# Mutational analysis of an antibody Fv against a four-helix bundle copper-binding protein

The target, a four-helix bundle copper-binding protein from Chitinophagaceae, has the sequence: MIQQQRTDNYIKICMKAWLMCESCVHAENNSRTPRFQLLTACADCAKACFAVVSRLVSNADDMGDLPLNCLLHCRQCCEECDNYPDERDVKACAEICYVCADAVKELAVFSLN

The starting antibody Fv has the sequence: VH: QVQLQESGAELVRPGASVKLSCKASGYSKTGYGFNWVKQRPGQGLEWIGNIYPVIGLINYNQKFKDKATLTVDKSSNTAYIQLSSPTSEDSAVYYCTRNYGDIPYWGQGTTLTVSA VL: DIQLTQSPALMSASPGEKVTMTCSASSSVSDVYWYQQKPRSSPKPWIYLTSSLVSGVPARFSGSGSGTSYSLTISSMEAEDAATYYCQQSLTTSSTFGGGTKLELK

Predicted complex (target, then binder):
């Protein structure tokens, strides 16, 4: 019961990060002056977060390297988003990616035990 | 530079709801949750819960699930804890904490006294 | 939930003595944090990530441990070190404090 609630919380966190990163990708694709580094960081992070969510739903006992990969992409995304601290939507994406990075780091530790 | 400023001491009657605040300043990066910690006189530290305002995630220590309600006002970067139906057991110092990087930062604490 | 048990609950040390206190977790954690608290004061962050000293903490303090077993050590007790010390573990969705070790000057 406590383990299931913890898994549900990781799913919620990674889903939010996935969706916010996708929103940033959409905004950059519709910009007249797209920022390539930001677009790429958000796209890679979105993909990594989705992979974690999908595995947590289907087989949480076998996460493989997905949490570590997601951690790396979340950190890269946070660093890139931090270059634009005055943009509300990019700042919100950074906030979620920081939380998600910590969550998947915990998940990686639990998955090794 | 990083600072958590809590509201002033409170004296309330039993049963009167009370709401304490914690304003964060100096956080140039985001993604850190607000945590609340209780300490009764002469006793240890108890984690009450945390709130992540961007994701809308709120987590409670089960002991406090029916006592505390955590909220945040993102526009003012202020977190709140509301205590329902206070009793003498709720008389304590309430700390807010929030990490910046790897280091936890603590507010000065708010003393709540529930009169007899 | 991860429980933290600190031992001893109360100890005394004379100036110059080596002091060691422990924090045991009910299941493995990545790191613990340590806090110093003196009467009428808020807890002060003291050691973070198991072994890193917070800025301004004297070099006589050290932290160590892994898995379920962690410790705080003072290489040579000084009068100002008399305080209560708490350990903490934190996850994104929960956190736990130990019960504290009160260190008194003898």
């Amino acid at each position: 019961m406590i383990q299931q609630q913890r898994t549900d919380n990781y799913i919620k966190i990674c889903m939010k990060a996935w969706l916010m990163c996708e929103s940033c990708v959409h905004a950059e694709n519709n910009s007249r002056t797209p920022r390539f580094q930001l677009l790429t960081a958000c796209a890679d992070c979105a993909k990594a977060c989705f992979a974690v969510v999908s595995r947590l739903v289907s087989n949480a006992d076998d996460m493989g390297d997905l949490p570590l990969n997601c951690l790396l992409h979340c950190r890269q995304c946070c660093e890139e988003c931090d270059n634009y601290p005055d943009e509300r939507d990019v700042k919100a994406c950074a906030e979620i990616c920081y939380v998600c990075a910590d969550a998947v780091k915990e998940l990686a530790v639990f998955s090794l035990n | 530079q990083v600072q958590l400023q809590e509201s002033g001491a409170e004296l309330v009657r039993p049963g009167a709801s009370v709401k304490l605040s914690c304003k964060a300043s100096g956080y140039s990066k985001t993604g850190y949750g607000f945590n609340w910690v209780k300490q009764r006189p002469g006793q240890g530290l108890e984690w009450i819960g945390n709130i992540y305002p961007v994701i809308g995630l709120i987590n409670y220590n089960q002991k406090f699930k029916d006592k505390a309600t955590l909220t945040v006002d993102k526009s003012s970067n202020t977190a709140y804890i509301q205590l329902s139906s206070p009793t003498s057991e709720d008389s304590a110092v309430y700390y807010c904490t929030r990490n910046y990087g790897d280091i936890p930062y603590w507010g000065q604490g708010t003393t709540l006294t529930v009169s007899a | 939930d991860i429980q933290l048990t600190q031992s001893p609950a109360l100890m005394s040390a004379s100036p110059g003595e080596k002091v060691t206190m422990t924090c045991s977790a009910s299941s493995s954690v990545s790191d613990v944090y340590w806090y110093q608290q003196k009467p009428r004061s808020s807890p002060k962050p003291w050691i973070y990530l198991t072994s890193s000293l917070v800025s301004g903490v004297p070099a006589r303090f050290s932290g160590s441990g892994s898995g379920t077993s962690y410790s705080l050590t003072i290489s040579s007790m000084e009068a100002e070190d008399a305080a209560t010390y708490y350990c903490q573990q934190s996850l994104t969705t929960s956190s736990t404090f130990g019960g504290g070790t009160k260190l008194e000057l003898k």

The site lies on the target's helices, where hydrophobic residues such as I13, I96 and V99 sit among charged ones, including K16, D82, E95 and E106. The Fv initially meets it mainly through CDR-H1, CDR-H2 and CDR-L3. Numbering is sequential along each chain and follows no antibody scheme.

Each round is compared with the baseline, the best design up to that point. All structures, and every gain, loss or neutral effect described here, are computed estimates rather than measurements.

## Round 1: heavy-chain V54R+I55L + light-chain S30G

In CDR-H2, heavy-chain V54 rests against target A92, E95 and I96, and heavy-chain I55 against target I13, K16 and I96. Light-chain S30, in CDR-L1, grazes target V109. The variant scores about level with the baseline and is not kept.

The arginine forms a salt bridge with target E95, while the leucine trades target I13 for V99 and hydrogen-bonds to target K16 through the backbone. Leucine probably preserves the aliphatic packing, but the contacts do not explain why the added polar bonds bring no gain.

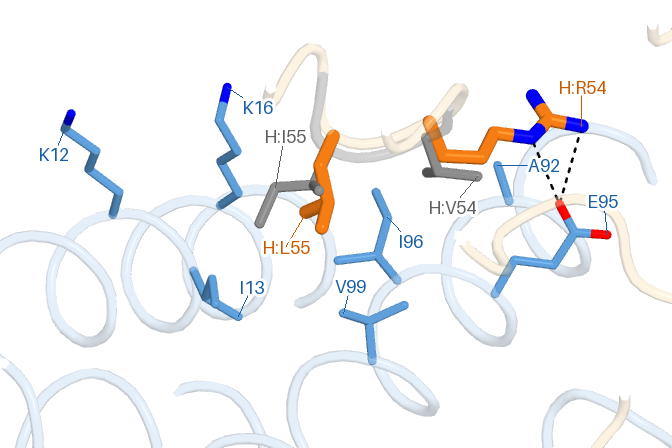
Heavy-chain I55L+V54R, with old side chains in gray, new ones in orange and target residues, including K16, E95 and I96, in blue. In every panel, a dashed line is a polar contact in that particular model; some don't hold up in repeat predictions, and the text doesn't count them.

## Round 2: heavy-chain I55Y+L57A

Heavy-chain I55 and L57 both cover target I13 from CDR-H2. Replacing them is predicted to diminish binding sharply.

The tyrosine contacts target K12, I13 and I96 but not K16, and the alanine makes no lasting contact. A bulky ring may fit this patch poorly, and the shortened neighbour may add to the cost.

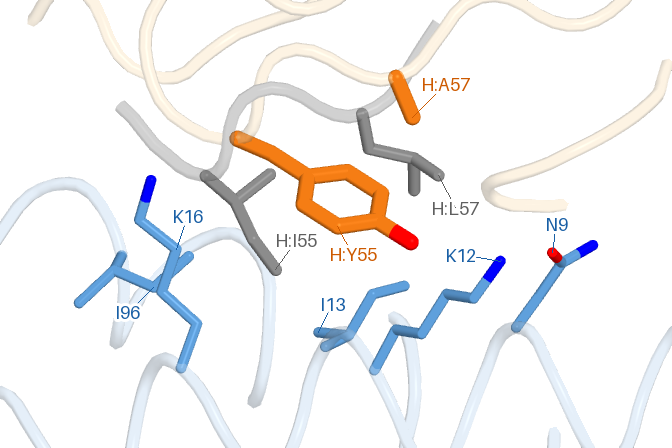
Heavy-chain I55Y+L57A beside target K12, I13, K16 and I96.

## Round 3: light-chain L91H+T92Y

In CDR-L3, light-chain L91 lies against target E106 and F110, while light-chain T92 makes backbone and side-chain hydrogen bonds to that glutamate. The variant scores below the baseline.

The histidine loses target F110. The tyrosine spreads over target V99, D102, A103 and E106 but retains only the backbone bond, suggesting that broader packing does not compensate for the original contacts.

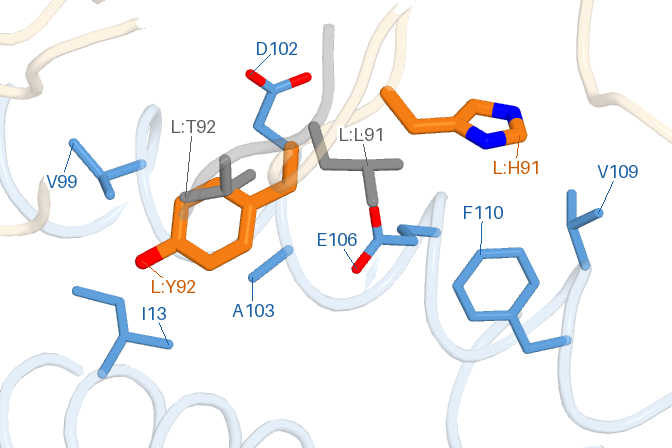
Light-chain L91H+T92Y near target V99, D102, E106 and F110.

## Round 4: heavy-chain T30V+Y52S+V54I

Heavy-chain T30, in CDR-H1, touches target K91. In CDR-H2, heavy-chain Y52 covers target V99, and heavy-chain V54 meets target A92, E95 and I96. The combination is expected to reduce affinity.

The valine moves to target E95 and Y98, the isoleucine gives up target A92 and I96, and the serine has no stable partner. Losing the aromatic ring is a plausible cause, although it is not tested alone.

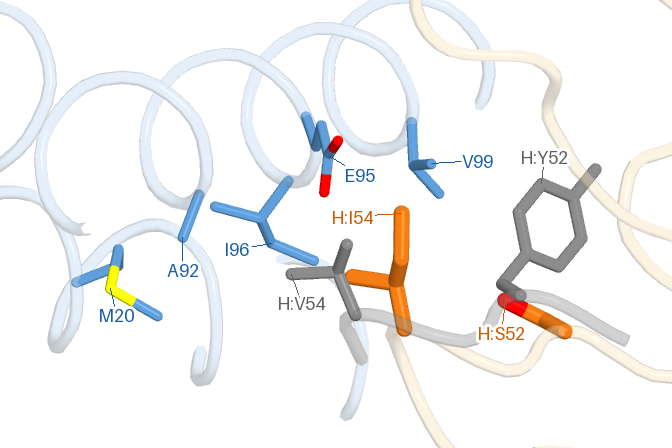
Heavy-chain Y52S+V54I with target A92, E95, I96 and V99.

## Round 5: heavy-chain G31N+V54D

Heavy-chain G31, in CDR-H1, only brushes target E95, Y98 and V99, whereas heavy-chain V54 packs around target E95. Predicted binding is essentially unchanged, and the baseline stands.

The asparagine gains target Y98, while the aspartate loses the valine's packing and brings a like charge near target E95. Gains may offset losses, or this valine may contribute little.

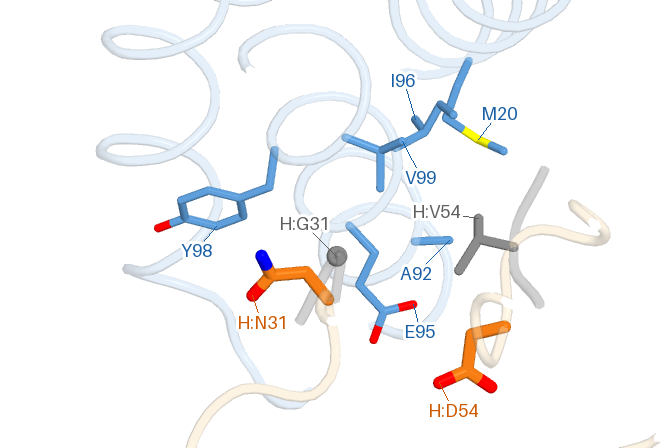
Heavy-chain G31N+V54D near target E95, I96 and Y98.

## Round 6: heavy-chain T30D+G31W+Y52W

Heavy-chain T30 and Y52 contact target K91 and V99 respectively, with heavy-chain G31 hardly engaged. The mutations are expected to leave affinity much the same and are not retained.

The tryptophan at heavy-chain 31 covers target E95, Y98 and V99, and the other keeps target V99. The aspartate approaches target E95, where repulsion may cancel any benefit of the extra packing.

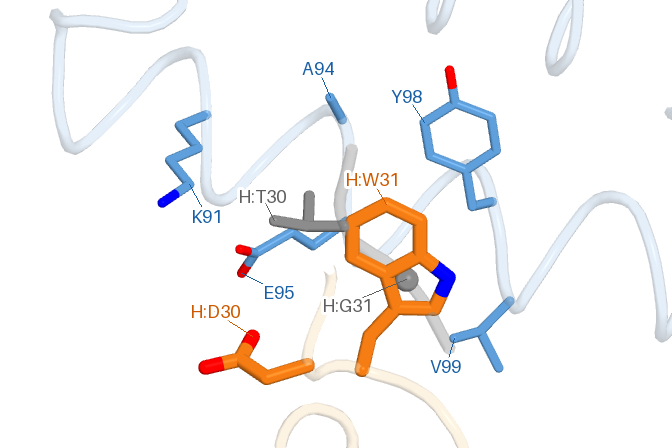
Heavy-chain T30D+G31W beside target K91, E95, Y98 and V99.

## Round 7: heavy-chain I55R + light-chain T93K

Heavy-chain I55 sits on target I13, K16 and I96, and light-chain T93, in CDR-L3, on target N9. This pair is predicted to impair binding severely.

No reliable bound arrangement emerges, so the new contacts are unknown. Both mutations plausibly suffer from bringing positive charge toward a helix already carrying target R6, K12 and K16.

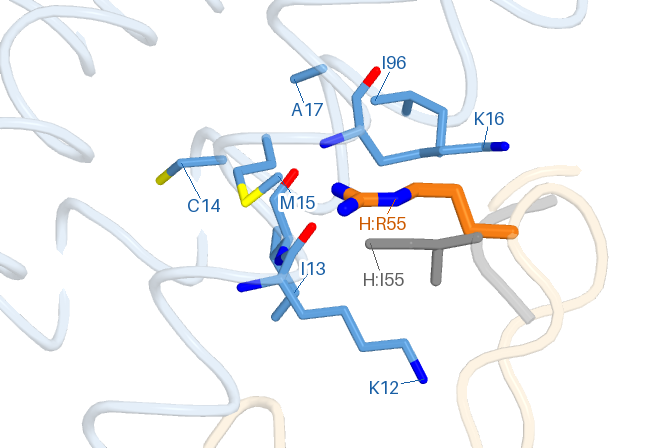
Heavy-chain I55R, overlaid on the earlier design's pose, with target K12, I13, K16 and I96.

## Round 8: heavy-chain Y52L + light-chain T92R

Heavy-chain Y52 contacts target V99, and light-chain T92 hydrogen-bonds to target E106. The variant scores far below the baseline.

The Fv cannot be placed with confidence. Arginine might seem a natural partner for glutamate, but removing both the aromatic ring and the short hydroxyl side chain probably costs more than any attraction returns.

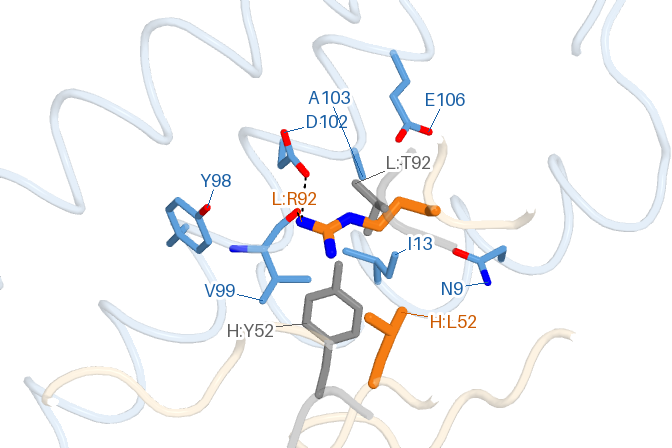
Heavy-chain Y52L + light-chain T92R with target V99, D102 and E106.

## Round 9: light-chain L91H+T92R

Light-chain L91 and T92 both engage target E106, and the leucine also reaches target F110. These mutations are expected to reduce affinity greatly.

Again the pose is uncertain. Because the heavy chain is untouched, changes to this CDR-L3 pair appear sufficient to unsettle the modelled complex.

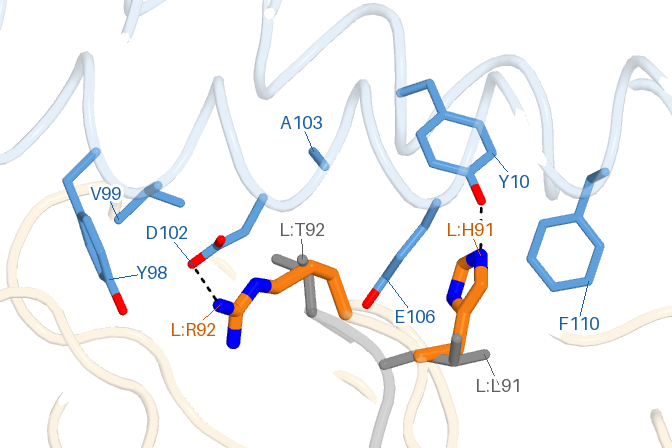
Light-chain L91H+T92R with target D102, E106 and F110.

## Round 10: heavy-chain G31V+Y52F+V54L

Heavy-chain G31 skims the surface, heavy-chain Y52 meets target V99, and heavy-chain V54 meets target A92, E95 and I96. The variant scores on a par with the baseline, which stays.

The phenylalanine covers target E95, Y98 and V99, the leucine contacts target K91, A92 and E95, and the valine finds no steady partner. The tyrosine's ring thus seems more important than its hydroxyl.

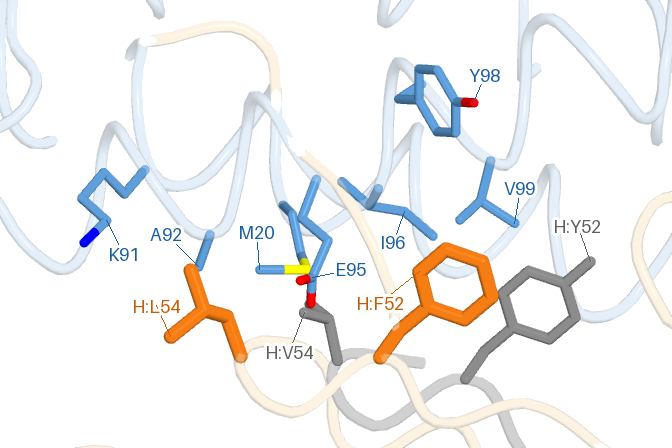
Heavy-chain Y52F+V54L near target K91, E95, Y98 and V99.

## Round 11: heavy-chain G31N+L57Y + light-chain T92P

Heavy-chain G31 has only marginal contacts, heavy-chain L57 lies on target I13, and light-chain T92 bonds to target E106. Together the mutations are predicted to diminish binding markedly.

No dependable pose results. Proline is a likely cause, since it has neither a hydroxyl nor a backbone NH to offer glutamate, though the tyrosine may also contribute.

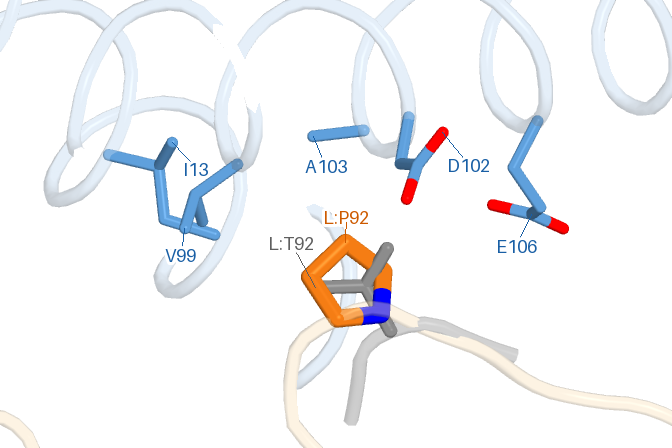
Light-chain T92P with target I13, A103 and E106.

## Round 12: heavy-chain T30W+L57F

Heavy-chain T30 touches target K91, and heavy-chain L57 touches target I13. Enlarging both has little predicted effect on binding, so the starting design remains the baseline.

The tryptophan only grazes target K91 and E95, while the phenylalanine keeps target I13 and adds K12. Both positions seem to accept bulk without profiting from it.

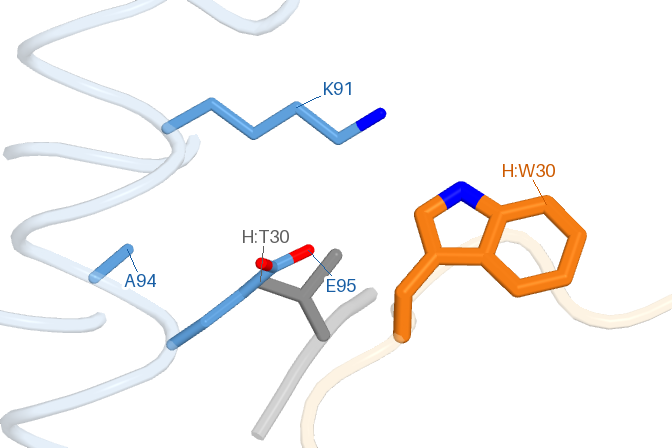
Heavy-chain T30W beside target K91, A94 and E95.

## Round 13: light-chain S52N+S90R

Neither light-chain S52, in CDR-L2, nor light-chain S90, in CDR-L3, contacts the target consistently. The pair is predicted to improve binding, and the variant becomes the baseline.

The asparagine stays out of contact, and the arginine just reaches target E106. Elsewhere, heavy-chain T30 gains a backbone hydrogen bond to target E95, heavy-chain I55 reaches target V99, and light-chain T92 reaches target I13. Direct contacts explain little, so the effect may be indirect, perhaps through loop shape or electrostatics.

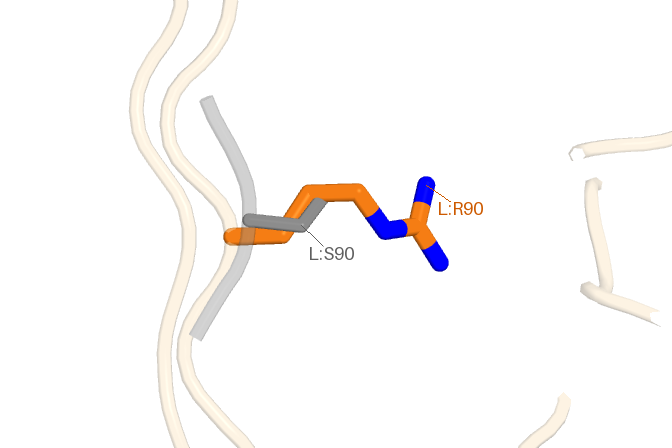
Light-chain S90R, with no target residue near enough to be drawn.

## Round 14: heavy-chain Y100L+G101R + light-chain T93D

Heavy-chain Y100 and G101, in CDR-H3, have no stable target contacts, while light-chain T93 touches and hydrogen-bonds to target N9. The combination is predicted to boost binding substantially and is carried forward.

The arginine forms a salt bridge with target D82 and lies against target Y98, the aspartate pairs with target R6, and the leucine remains unengaged. The pose shifts: heavy-chain K29 loses its salt bridge to target D82, and heavy-chain G56 gains a backbone hydrogen bond to target K12. Complementary charges at separate parts of the site probably account for the gain, but no single mutation can be credited.

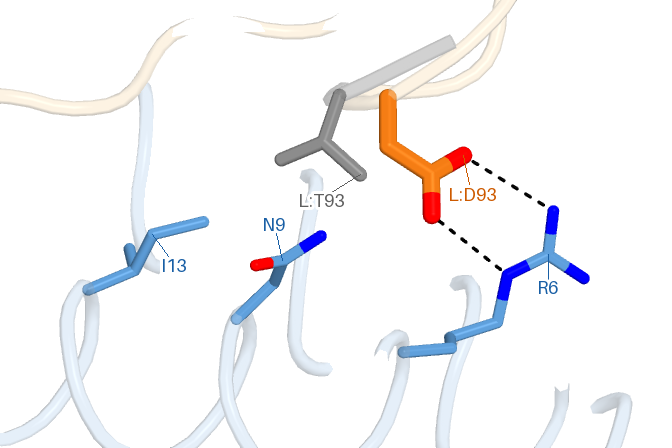
Light-chain T93D near target R6, N9 and I13.

## Round 15: heavy-chain Y32H + light-chain D93W

Heavy-chain Y32, in CDR-H1, rests on target E95, and light-chain D93 pairs with target R6. The variant scores below the new baseline.

The histidine touches target V99 and hydrogen-bonds to target D102. The tryptophan covers target R6, N9 and Y10, hydrogen-bonding to the last. These contacts apparently fail to replace the salt bridge and the hydrogen bonds lost by heavy-chain G31, G56 and N59.

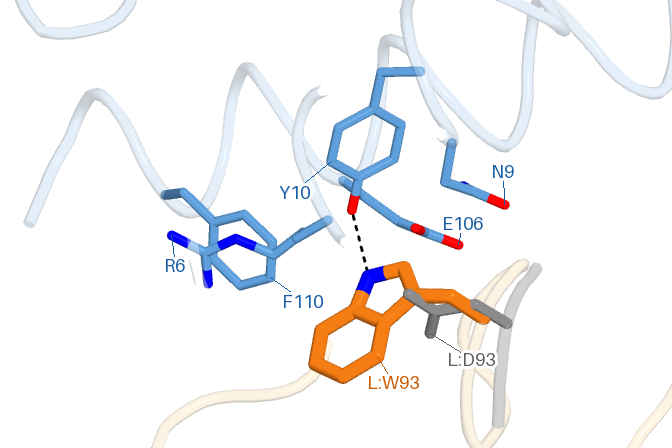
Light-chain D93W beside target R6, N9 and Y10.

## Round 16: light-chain S30A+L91G+D93S

Light-chain S30 brushes target K105 and V109, light-chain L91 lies against target E106, and light-chain D93 bridges to target R6. The mutations are predicted to impair binding and are discarded.

The alanine settles on target K105, the glycine scarcely reaches target E106, and the serine hydrogen-bonds to target N9. Loss of the salt bridge, the leucine's packing or both is the likely reason.

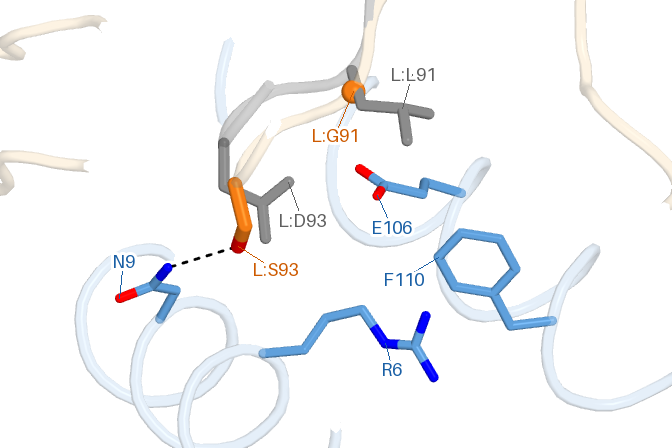
Light-chain L91G+D93S with target R6, N9, E106 and F110.

## The resulting design

The best design comes from round 14 and scores far above the start. It carries heavy-chain Y100L+G101R and light-chain S52N+S90R+T93D, and its interface is predicted with confidence.

Its sequence is: VH: QVQLQESGAELVRPGASVKLSCKASGYSKTGYGFNWVKQRPGQGLEWIGNIYPVIGLINYNQKFKDKATLTVDKSSNTAYIQLSSPTSEDSAVYYCTRNLRDIPYWGQGTTLTVSA VL: DIQLTQSPALMSASPGEKVTMTCSASSSVSDVYWYQQKPRSSPKPWIYLTSNLVSGVPARFSGSGSGTSYSLTISSMEAEDAATYYCQQRLTDSSTFGGGTKLELK

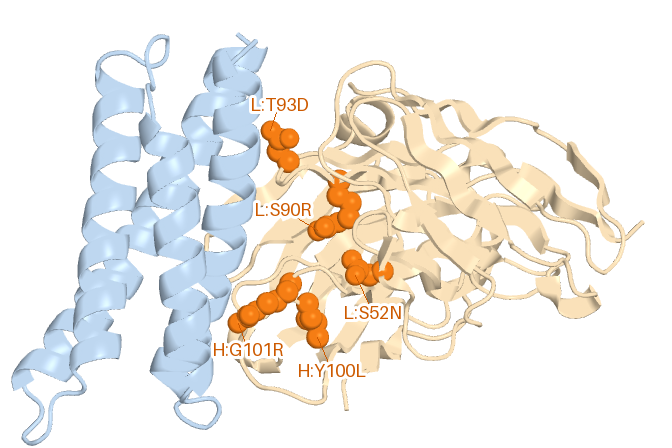
The final complex, with the target in pale blue, the Fv in pale orange and side chains that differ from the start as orange spheres.

## What the target wants from a binder

Because mutations always come in groups, preferences at single positions remain inferences. Over target I13, I96 and V99, the predictions favor a hydrophobic CDR-H2: an aromatic ring at heavy-chain 52, isoleucine or leucine at 55, and leucine or phenylalanine at 57. At target E106 they favor light-chain L91 for packing and T92 for hydrogen bonding. Around these contacts they favor complementary charges, with heavy-chain R101 at target D82 and light-chain D93 at target R6. The final model also pairs light-chain D31 with target K105, and light-chain S52N+S90R appears to help indirectly.

Heavy-chain 30, 31 and 54 accept varied side chains without evident gain. The predictions disfavor combinations that place tyrosine or arginine at heavy-chain 55, remove the ring at heavy-chain 52, replace light-chain L91 or T92, or put lysine at light-chain 93. They also disfavor giving up the aspartate there, even for a side chain that covers more of the target.